# Substitutions at an antibody interface with RaiA

The binder covers a surface near the N terminus of ribosome-associated translation inhibitor RaiA from Nitrospirales, formed mainly by a strand, a loop and the following helix. This surface mixes nonpolar side chains and accessible backbone with charged residues. All structures and binding effects described here are computed and would need to be confirmed by experiment.

Target sequence: MDEQSLDVKIESRNVGMTPRWKAEIGRRTEALQTDTIRIIHARVTLTKNAHHKKGADNAEALVVVTLPRRRTVTARKESKTFEEAIRSAFQAIEHELEKIEEKRLARNAKAIAKKTEKAMLLTAV

Starting antibody Fv: VH: EVQLVQSGAEVKKPGASVKVSCKASGYTSSSDFVYWVRQAPGQGLEWIGEIFTKNGKTNFNEKFKSRATLTVDTSTSTAYLELSSLRSEDTAVYYCARYSDEIYWGQGTLVTVSS VL: DIQMTQSPSSLSASVGDRVTITCKASQNIDSNLAWFQQKPGKAPKGLIYSASKLYSGVPSRFSGSGSGTDFTLTISSLQPEDFATYYCQQELTAPYTFGQGTKVEIK

A model of the two together, with the target as the first chain:
């Protein structure tokens, strides 16, 4: 198993890239990793979209996370500020990763139950 | 709490190189940026450059780009600034800085360049 | 590069005074401006980010305002511990340049 550090790419379009945004993205990306969830690569893109409507949410954060076996999880959020767009996008990624882990744990529990039932039947004879 | 501890003061002759270290301790993400800033005696702050600790990508103030090298050692949580072809006007206190929920600064490293 | 110009370069004030420092950017930086405080022999300390937001633990007598090119740091009632040099820094794009500093001294 490769224990190398997470590969993170951070970029922006039509907007600068402030030190605080970069630091927050780094911290939130690192926090996505758990004992059971390993991330190979993360790409975060901040975009200032052109909108004609006053008060429109034009700060976009796109987060693309690559898991083992080429699976990806993506979230795109727009808000009035980049701080909120970043927070919202990472929260959406976290929720998707939790769903993936919950399904994996449910399958494992079901498989264990089936093995236990089979073992009980074999020893009852 | 994040704490940045820099290497000790250096005295160099013109034309030499200096390498300043900045070790992070406490809770620190390995996926962040390290800034380097200097301050000549009695002068203001000057941004030198930055390095992203995760992939080693750097950006420099063009003033320093030909003479400055930024590196990181992720196994020791230590960032380095190397400045070559030193001149007397490079005499300054050199700071590293990192962002988290606040901005954290190292204590500074005085580099004196004199003949 | 984006140049940052502070004024005044220095000022003298008494405890309790209202102090105002300005910072002008050579081009539009939206609200991407930070303010720092530095005491002699010490590293800078962050006060304000995004033009007007206080870092945790910064006294409420500090406030920041402005957007675009013109920014202001205000200390509503100067305290003895506020005698220091103050720097603005644009945080829009590298190189993240600083203003030249404003020294606040005891009158």
């Amino acid at each position: 198993m490769d224990e190398q550090s997470l590969d993170v790419k951070i970029e922006s379009r039509n907007v600068g890239m402030t030190p605080r945004w970069k630091a927050e993205i780094g911290r939130r990306t690192e926090a996505l990793q758990t004992d059971t969830i390993r991330i190979i690569h993360a790409r975060v893109t901040l975009t200032k979209n052109a909108h004609h409507k006053k008060g429109a949410d034009n700060a976009e954060a796109l987060v693309v996370v690559t898991l083992p076996r080429r699976r990806t999880v993506t979230a795109r959020k727009e808000s009035k500020t980049f701080e909120e767009a970043i927070r919202s996008a990472f929260q959406a990624i976290e929720h998707e990763l939790e769903k993936i882990e919950e399904k994996r744990l449910a399958r494992n529990a079901k498989a264990i139950a089936k093995k236990t039932e089979k073992a009980m039947l074999l020893t009852a004879v | 709490e994040v704490q940045l501890v820099q290497s000790g003061a250096e005295v160099k002759k013109p034309g030499a190189s200096v390498k300043v270290s900045c070790k992070a301790s406490g809770y620190t993400s390995s996926s962040d940026f390290v800034y380097w800033v200097r301050q000549a005696p009695g002068q203001g702050l000057e941004w030198i450059g930055e390095i992203f600790t995760k992939n080693g990508k750097t950006n420099f103030n063009e003033k320093f780009k030909s003479r400055a090298t930024l590196t990181v050692d992720t196994s020791t949580s230590t960032a380095y600034l190397e400045l070559s072809s030193l001149r007397s006007e490079d005499t300054a206190v050199y700071y590293c800085a990192r962002y988290s929920d606040e901005i954290y600064w190292g204590q500074g490293t005085l580099v004196t360049v004199s003949s | 590069d984006i140049q940052m110009t502070q004024s005044p370069s220095s000022l003298s004030a008494s405890v309790g005074d209202r102090v105002t420092i300005t910072c002008k950017a050579s081009q539009n930086i939206d609200s991407n401006l930070a303010w720092f405080q530095q005491k002699p022999g010490k590293a800078p300390k962050g006060l304000i980010y995004s033009a007007s937001k206080l870092y945790s633990g910064v006294p409420s007598r500090f406030s920041g305002s402005g957007s675009g090119t013109d920014f202001t740091l205000t200390i509503s009632s100067l305290q003895p511990e506020d005698f220091a040099t103050y720097y603005c820094q644009q945080e829009l794009t590298a190189p993240y340049t600083f203003g030249q500093g404003t020294k606040v001294e005891i009158k």

Binder residues carry the prefix H: (heavy chain) or L: (light chain), and target residues carry none. Numbering is sequential along each chain and follows no antibody convention. The starting design, which cannot be placed reliably on the target, is the first running best.

## Step 1: H:Ser29Arg, H:Glu102Asp and L:Tyr55Gln

With H:Ser29Arg, H:Glu102Asp and L:Tyr55Gln, the predicted grip on the target tightens greatly. A defined pose emerges, in which H:Arg29 of CDR-H1 hydrogen-bonds to the Ala23 backbone and lies against Glu30 and the like-charged Arg27. H:Asp102 and L:Gln55 only graze Arg20. Their individual contributions are unresolved, and all three are carried forward.

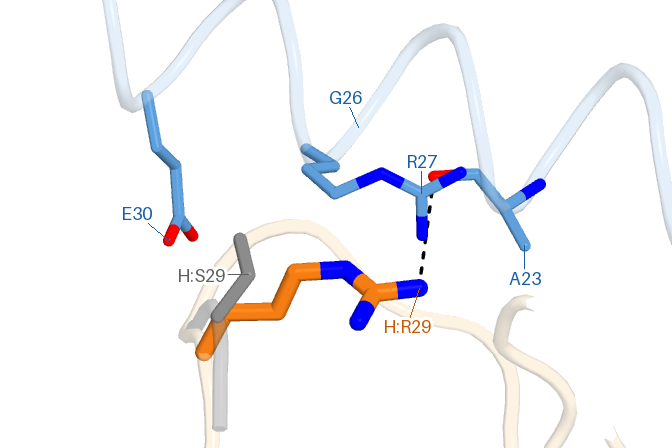
H:Ser29Arg beside Ala23, Gly26, Arg27 and Glu30, with the old side chain gray, the new one orange and target residues blue. Here and below, any dashes link polar atoms that lie close in one sampled model; the text goes by what most predictions agree on, which may be fewer bonds.

## Step 2: H:Lys54Asn

Carrying H:Lys54Asn, the binder forms a modelled interaction that roughly matches that of the running best. This CDR-H2 lysine hydrogen-bonds to the Leu6 backbone, and asparagine bonds to the Val8 backbone as well. However, CDR-H1 loses hydrogen bonds to Ala23 and Glu30, which may offset the addition. The running best stands.

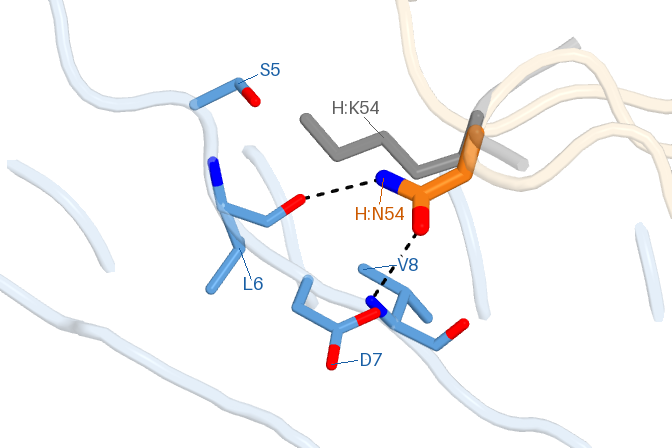
H:Lys54Asn beside Ser5, Leu6, Asp7 and Val8.

## Step 3: H:Lys54Asn and H:Ile103Val

Pairing H:Lys54Asn with H:Ile103Val brings a computed gain in complex formation. Asparagine again bonds to the Leu6 and Val8 backbone, while H:Arg29 and H:Ser31 lose hydrogen bonds to Ala23 and Glu30, respectively. Comparison with step 2 points to H:Ile103Val as the difference. The contacts do not explain why, since isoleucine makes no lasting contact and valine merely brushes Arg20. Both substitutions are kept.

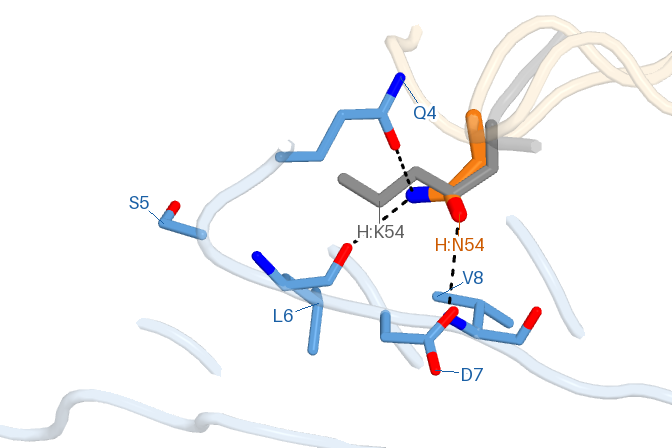
H:Lys54Asn beside the target segment from Gln4 to Val8.

## Step 4: H:Ser31Leu

The H:Ser31Leu substitution enhances predicted affinity. Serine rests against Gly26 alone, whereas leucine also reaches Thr29 and Glu30 in the helix and Val8 in the strand. The larger nonpolar side chain probably helps by filling space between these elements. It joins the running best.

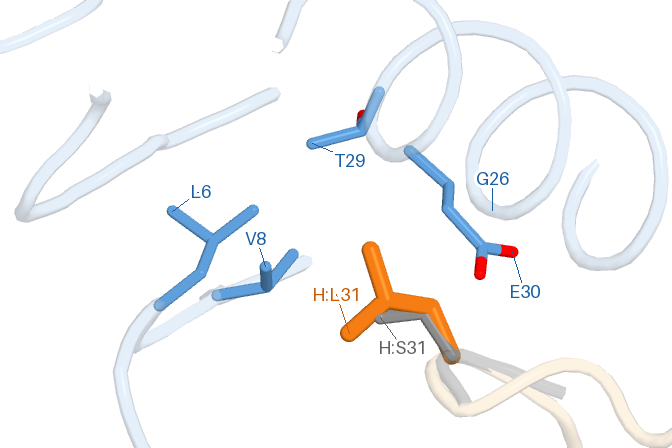
H:Ser31Leu among Leu6, Val8, Gly26, Thr29 and Glu30.

## Step 5: H:Leu31Ile, L:Asn32Ser and L:Tyr49Phe

The expected effect of H:Leu31Ile, L:Asn32Ser and L:Tyr49Phe on binding is favorable. H:Ile31 keeps the partners of leucine, framework residue L:Phe49 stays against Arg20, and L:Ser32 largely withdraws from Thr18. Elsewhere, H:Phe52 meets Ile10 and L:Gln55 gains a hydrogen bond to Arg20. The benefit may therefore be indirect, and it cannot be assigned to one substitution. All three are retained.

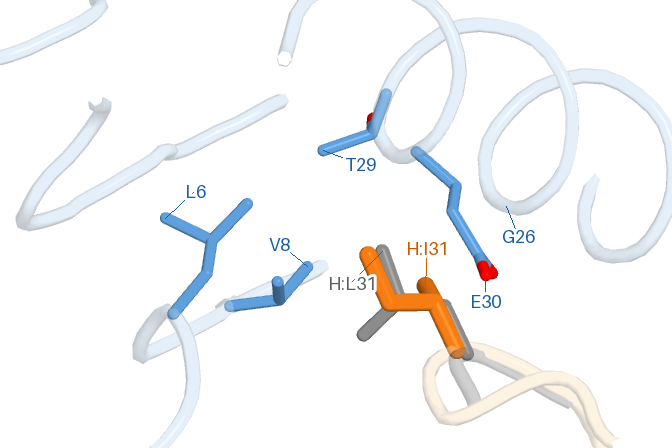
H:Leu31Ile among Leu6, Val8, Gly26, Thr29 and Glu30.

## Step 6: H:Ile31Leu, H:Asn54Tyr and L:Asp30Trp

With H:Ile31Leu, H:Asn54Tyr and L:Asp30Trp, the modelled grip loosens sharply. The pose shifts, H:Leu31 has no stable partner, and H:Tyr54 touches Val8 and Gly26 without asparagine's bonds to the backbone. L:Trp30 lies along Asn14, Val15 and Gly16, whereas aspartate only skims Lys48. Because leucine is accommodated in step 4, the bulky aromatics are the likelier cause. New salt bridges to Arg27 do not compensate, and the variant is dropped.

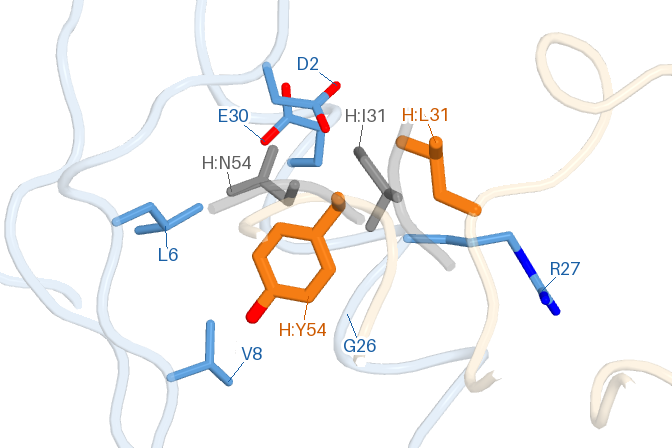
H:Asn54Tyr and H:Ile31Leu with Leu6, Val8, Gly26, Arg27 and Glu30, the old binder superposed on the new pose.

## Step 7: H:Tyr35Gln, H:Asn54Met and H:Tyr99Trp

Carrying H:Tyr35Gln, H:Asn54Met and H:Tyr99Trp, the binder is predicted to interact far more weakly than the running best. H:Gln35 still meets Pro19, and H:Trp99 still meets Pro19 and Arg20. Methionine touches Leu6 and Val8 but lacks the amide that bonds to their backbone. H:Ile31 also loses Val8, and L:Gln55 its bond to Arg20. The missing hydrogen bonds plausibly contribute, and nothing is retained.

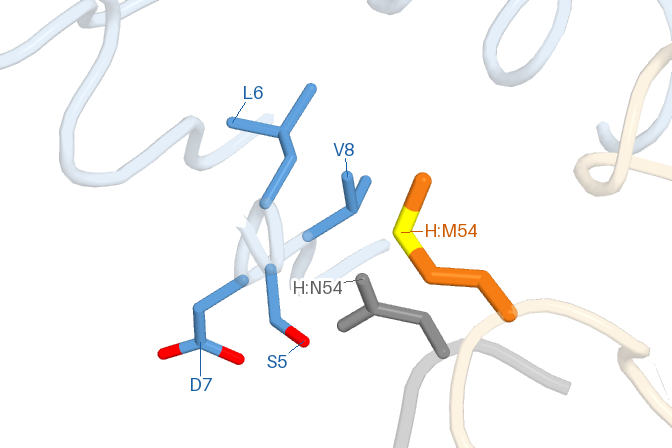
H:Asn54Met beside Ser5, Leu6, Asp7 and Val8.

## Step 8: H:Tyr35Glu and H:Asn54Tyr

The computed consequence of H:Tyr35Glu and H:Asn54Tyr for complex formation is a large loss. The ring against Pro19 gives way to a carboxylate that scarcely reaches Pro19 or Lys22. H:Tyr54 touches Val8 but forfeits the backbone hydrogen bonds, while H:Phe33 and H:Phe52 leave Ile10. Either substitution could be responsible, and neither is kept.

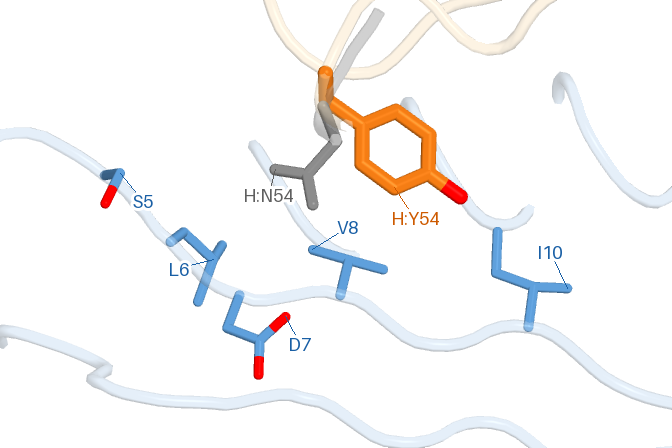
H:Asn54Tyr beside Leu6, Asp7, Val8 and Ile10.

## Step 9: H:Tyr99Phe and L:Phe49Val

The H:Tyr99Phe and L:Phe49Val substitutions greatly reduce predicted affinity. Both positions still contact Arg20, and H:Phe99 keeps Pro19, so their own contacts explain little. Removing a hydroxyl and a ring may disturb the wider fit: H:Asn54 disengages from Val8 and L:Gln55 loses its bond to Arg20, although H:Asp101 gains a salt bridge to Arg27. The running best is unchanged.

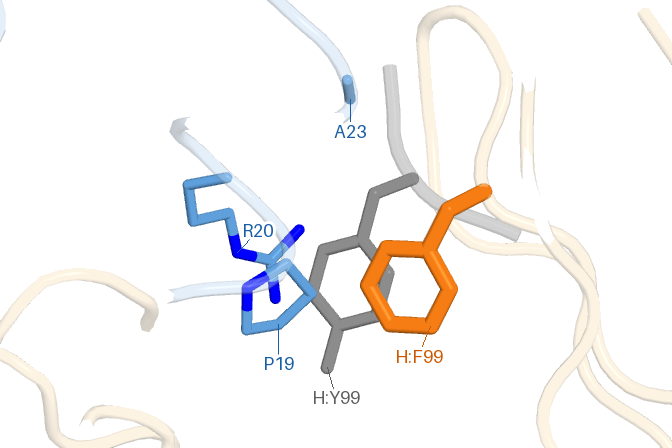
H:Tyr99Phe beside Pro19, Arg20 and Ala23.

## Step 10: L:Leu92Tyr and L:Tyr96Phe

The expected effect of L:Leu92Tyr and L:Tyr96Phe on binding is essentially null. In CDR-L3, L:Tyr92 preserves the main-chain pairing with Met17, adding contact with Val15 and a hydrogen bond to the Gly16 backbone. L:Phe96 stays on Pro19 but, lacking the hydroxyl, no longer bonds to Lys22 or the Met17 backbone. Gains and losses may cancel, and the pair is not adopted.

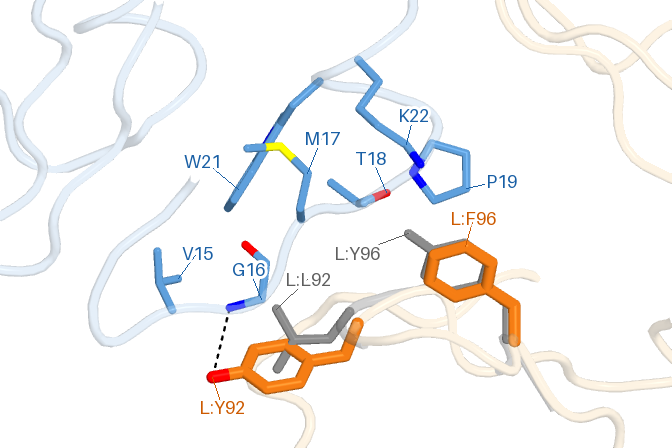
L:Leu92Tyr and L:Tyr96Phe beside Val15, Gly16, Met17, Pro19 and Lys22.

## Step 11: H:Arg29Lys, H:Tyr35Gly and H:Tyr99Gly

With H:Arg29Lys, H:Tyr35Gly and H:Tyr99Gly, the predicted grip loosens markedly. Both tyrosines rest on Pro19, whereas neither glycine holds a contact. H:Lys29 stays near the like-charged Arg27 but leaves Glu30. The pose shifts, plausibly because the aromatic support around Pro19 is stripped back, and H:Ile31 loses Val8 and Thr29. The variant is set aside.

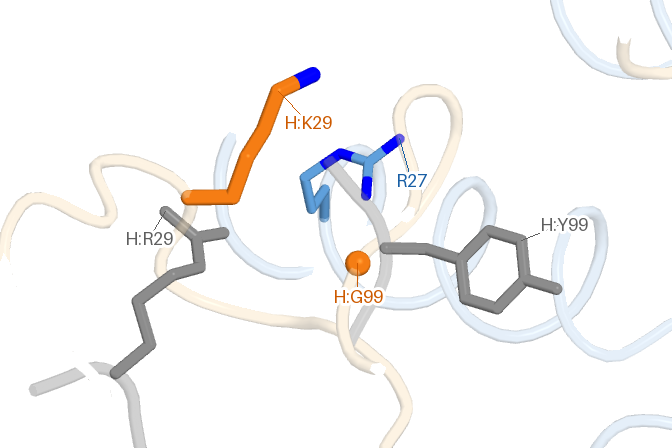
H:Arg29Lys and H:Tyr99Gly with Arg27, the old binder superposed on the new pose.

## Step 12: H:Ser30Asn and H:Tyr35Asp

Carrying H:Ser30Asn and H:Tyr35Asp, the binder forms a much weaker modelled interaction than the running best. It adopts a different pose, in which H:Asn30 grazes Gln4 in place of the main-chain bond to Glu30, and H:Asp35 forms a salt bridge with Arg69. A charged group may be poorly suited to the original site against nonpolar Pro19. Neither substitution is kept.

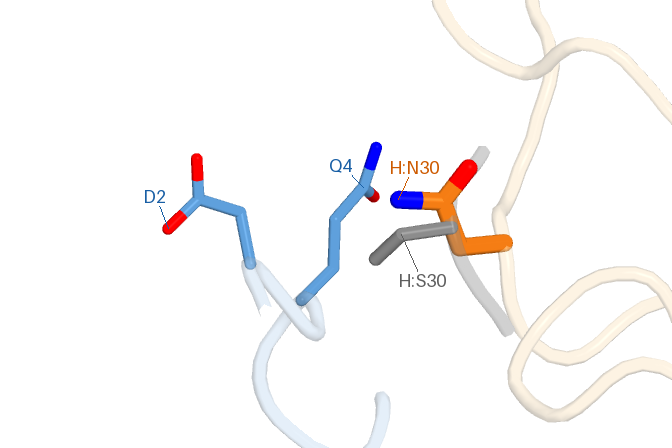
H:Ser30Asn with Asp2 and Gln4, the old binder superposed on the new pose.

## Step 13: H:Arg29Lys, L:Ser32Phe and L:Phe49Leu

Together, H:Arg29Lys, L:Ser32Phe and L:Phe49Leu bring a large computed loss in complex formation. In the running best, H:Arg29 meets Arg27 and Glu30, L:Ser32 skims Thr18, and L:Phe49 lies against Arg20. The variant cannot be placed reliably, so crowding near Thr18 and poorer packing at Arg20 remain conjectures. It is discarded.

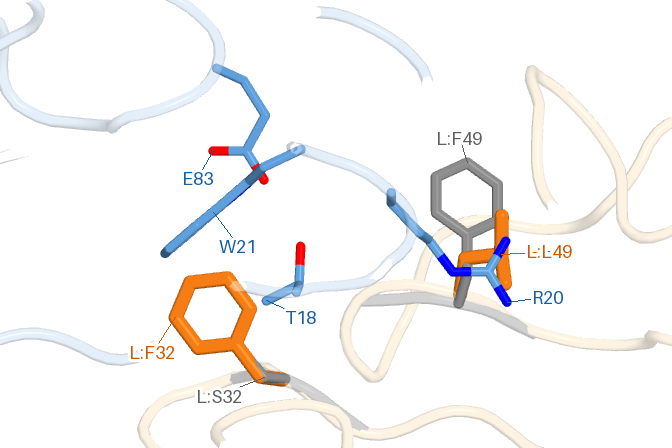
L:Ser32Phe and L:Phe49Leu with Thr18, Arg20, Trp21 and Glu83, the variant superposed on the earlier design's pose.

## Step 14: H:Arg29Gln, H:Phe33Pro and L:Ala34Tyr

The H:Arg29Gln, H:Phe33Pro and L:Ala34Tyr substitutions strongly reduce predicted affinity. No dependable pose is available to explain this. Proline removes the ring that contacts Ile10 and Lys22 and may distort CDR-H1, while tyrosine may not fit where alanine just reaches Arg20. None is carried forward.

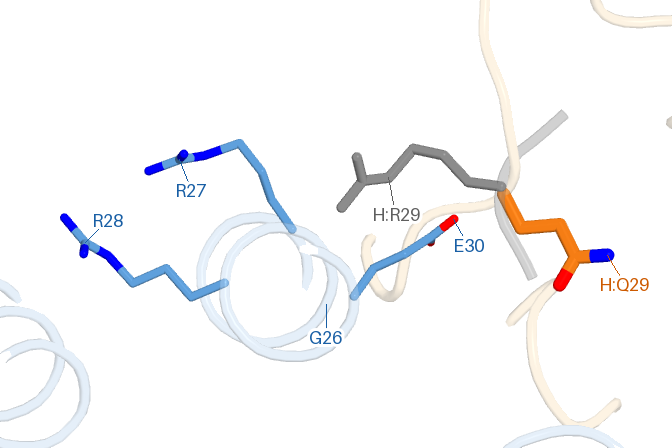
H:Arg29Gln with Gly26, Arg27, Arg28 and Glu30, the variant superposed on the earlier design's pose.

## Combined substitutions

The overall best is the design from step 5, which carries H:Ser29Arg, H:Ser31Ile, H:Lys54Asn, H:Glu102Asp, H:Ile103Val, L:Asn32Ser, L:Tyr49Phe and L:Tyr55Gln. Its interface is modelled with confidence, and its predicted binding far exceeds that of the start.

Final sequence: VH: EVQLVQSGAEVKKPGASVKVSCKASGYTRSIDFVYWVRQAPGQGLEWIGEIFTNNGKTNFNEKFKSRATLTVDTSTSTAYLELSSLRSEDTAVYYCARYSDDVYWGQGTLVTVSS VL: DIQMTQSPSSLSASVGDRVTITCKASQNIDSSLAWFQQKPGKAPKGLIFSASKLQSGVPSRFSGSGSGTDFTLTISSLQPEDFATYYCQQELTAPYTFGQGTKVEIK

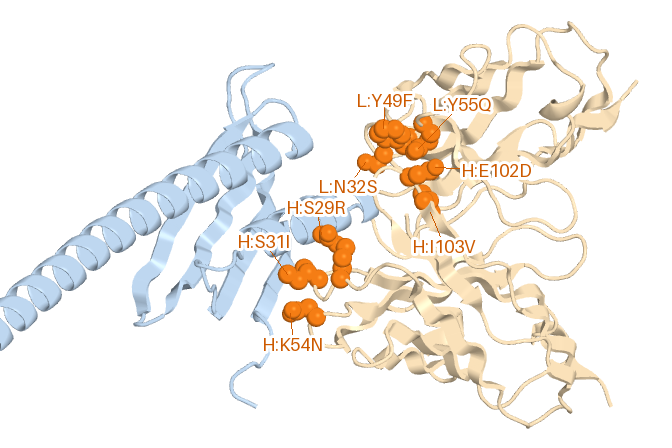
The final complex, with the target pale blue, the binder pale orange and side chains that differ from the start as orange spheres.

## What the predictions favor against RaiA

Along the strand and helix, the predictions favor a branched nonpolar side chain such as H:Ile31, which bridges Val8 and the helix, with H:Phe33 and H:Phe52 covering Ile10. The small amide of H:Asn54, accompanied by H:Val103, suits the Leu6 and Val8 backbone. The long side chain of H:Arg29 lies across Arg27 and Glu30.

Around Pro19, they favor the aromatic rings of H:Tyr35, H:Tyr99 and L:Tyr96. The neighboring positive charges meet acidic partners, L:Glu91 for Arg20 and H:Glu50 for Lys22, and Arg20 also contacts L:Phe49 and L:Gln55. L:Leu92 pairs with Met17 through its main chain, and its side chain appears replaceable.

The predictions disfavor variants that lose the ring of H:Tyr35 or L:Phe49, or that replace H:Asn54 with tyrosine or methionine. Variants altering H:Tyr99 or H:Arg29 also fare poorly. Each of these changes appears only alongside others, so the cautions apply most firmly to the combinations.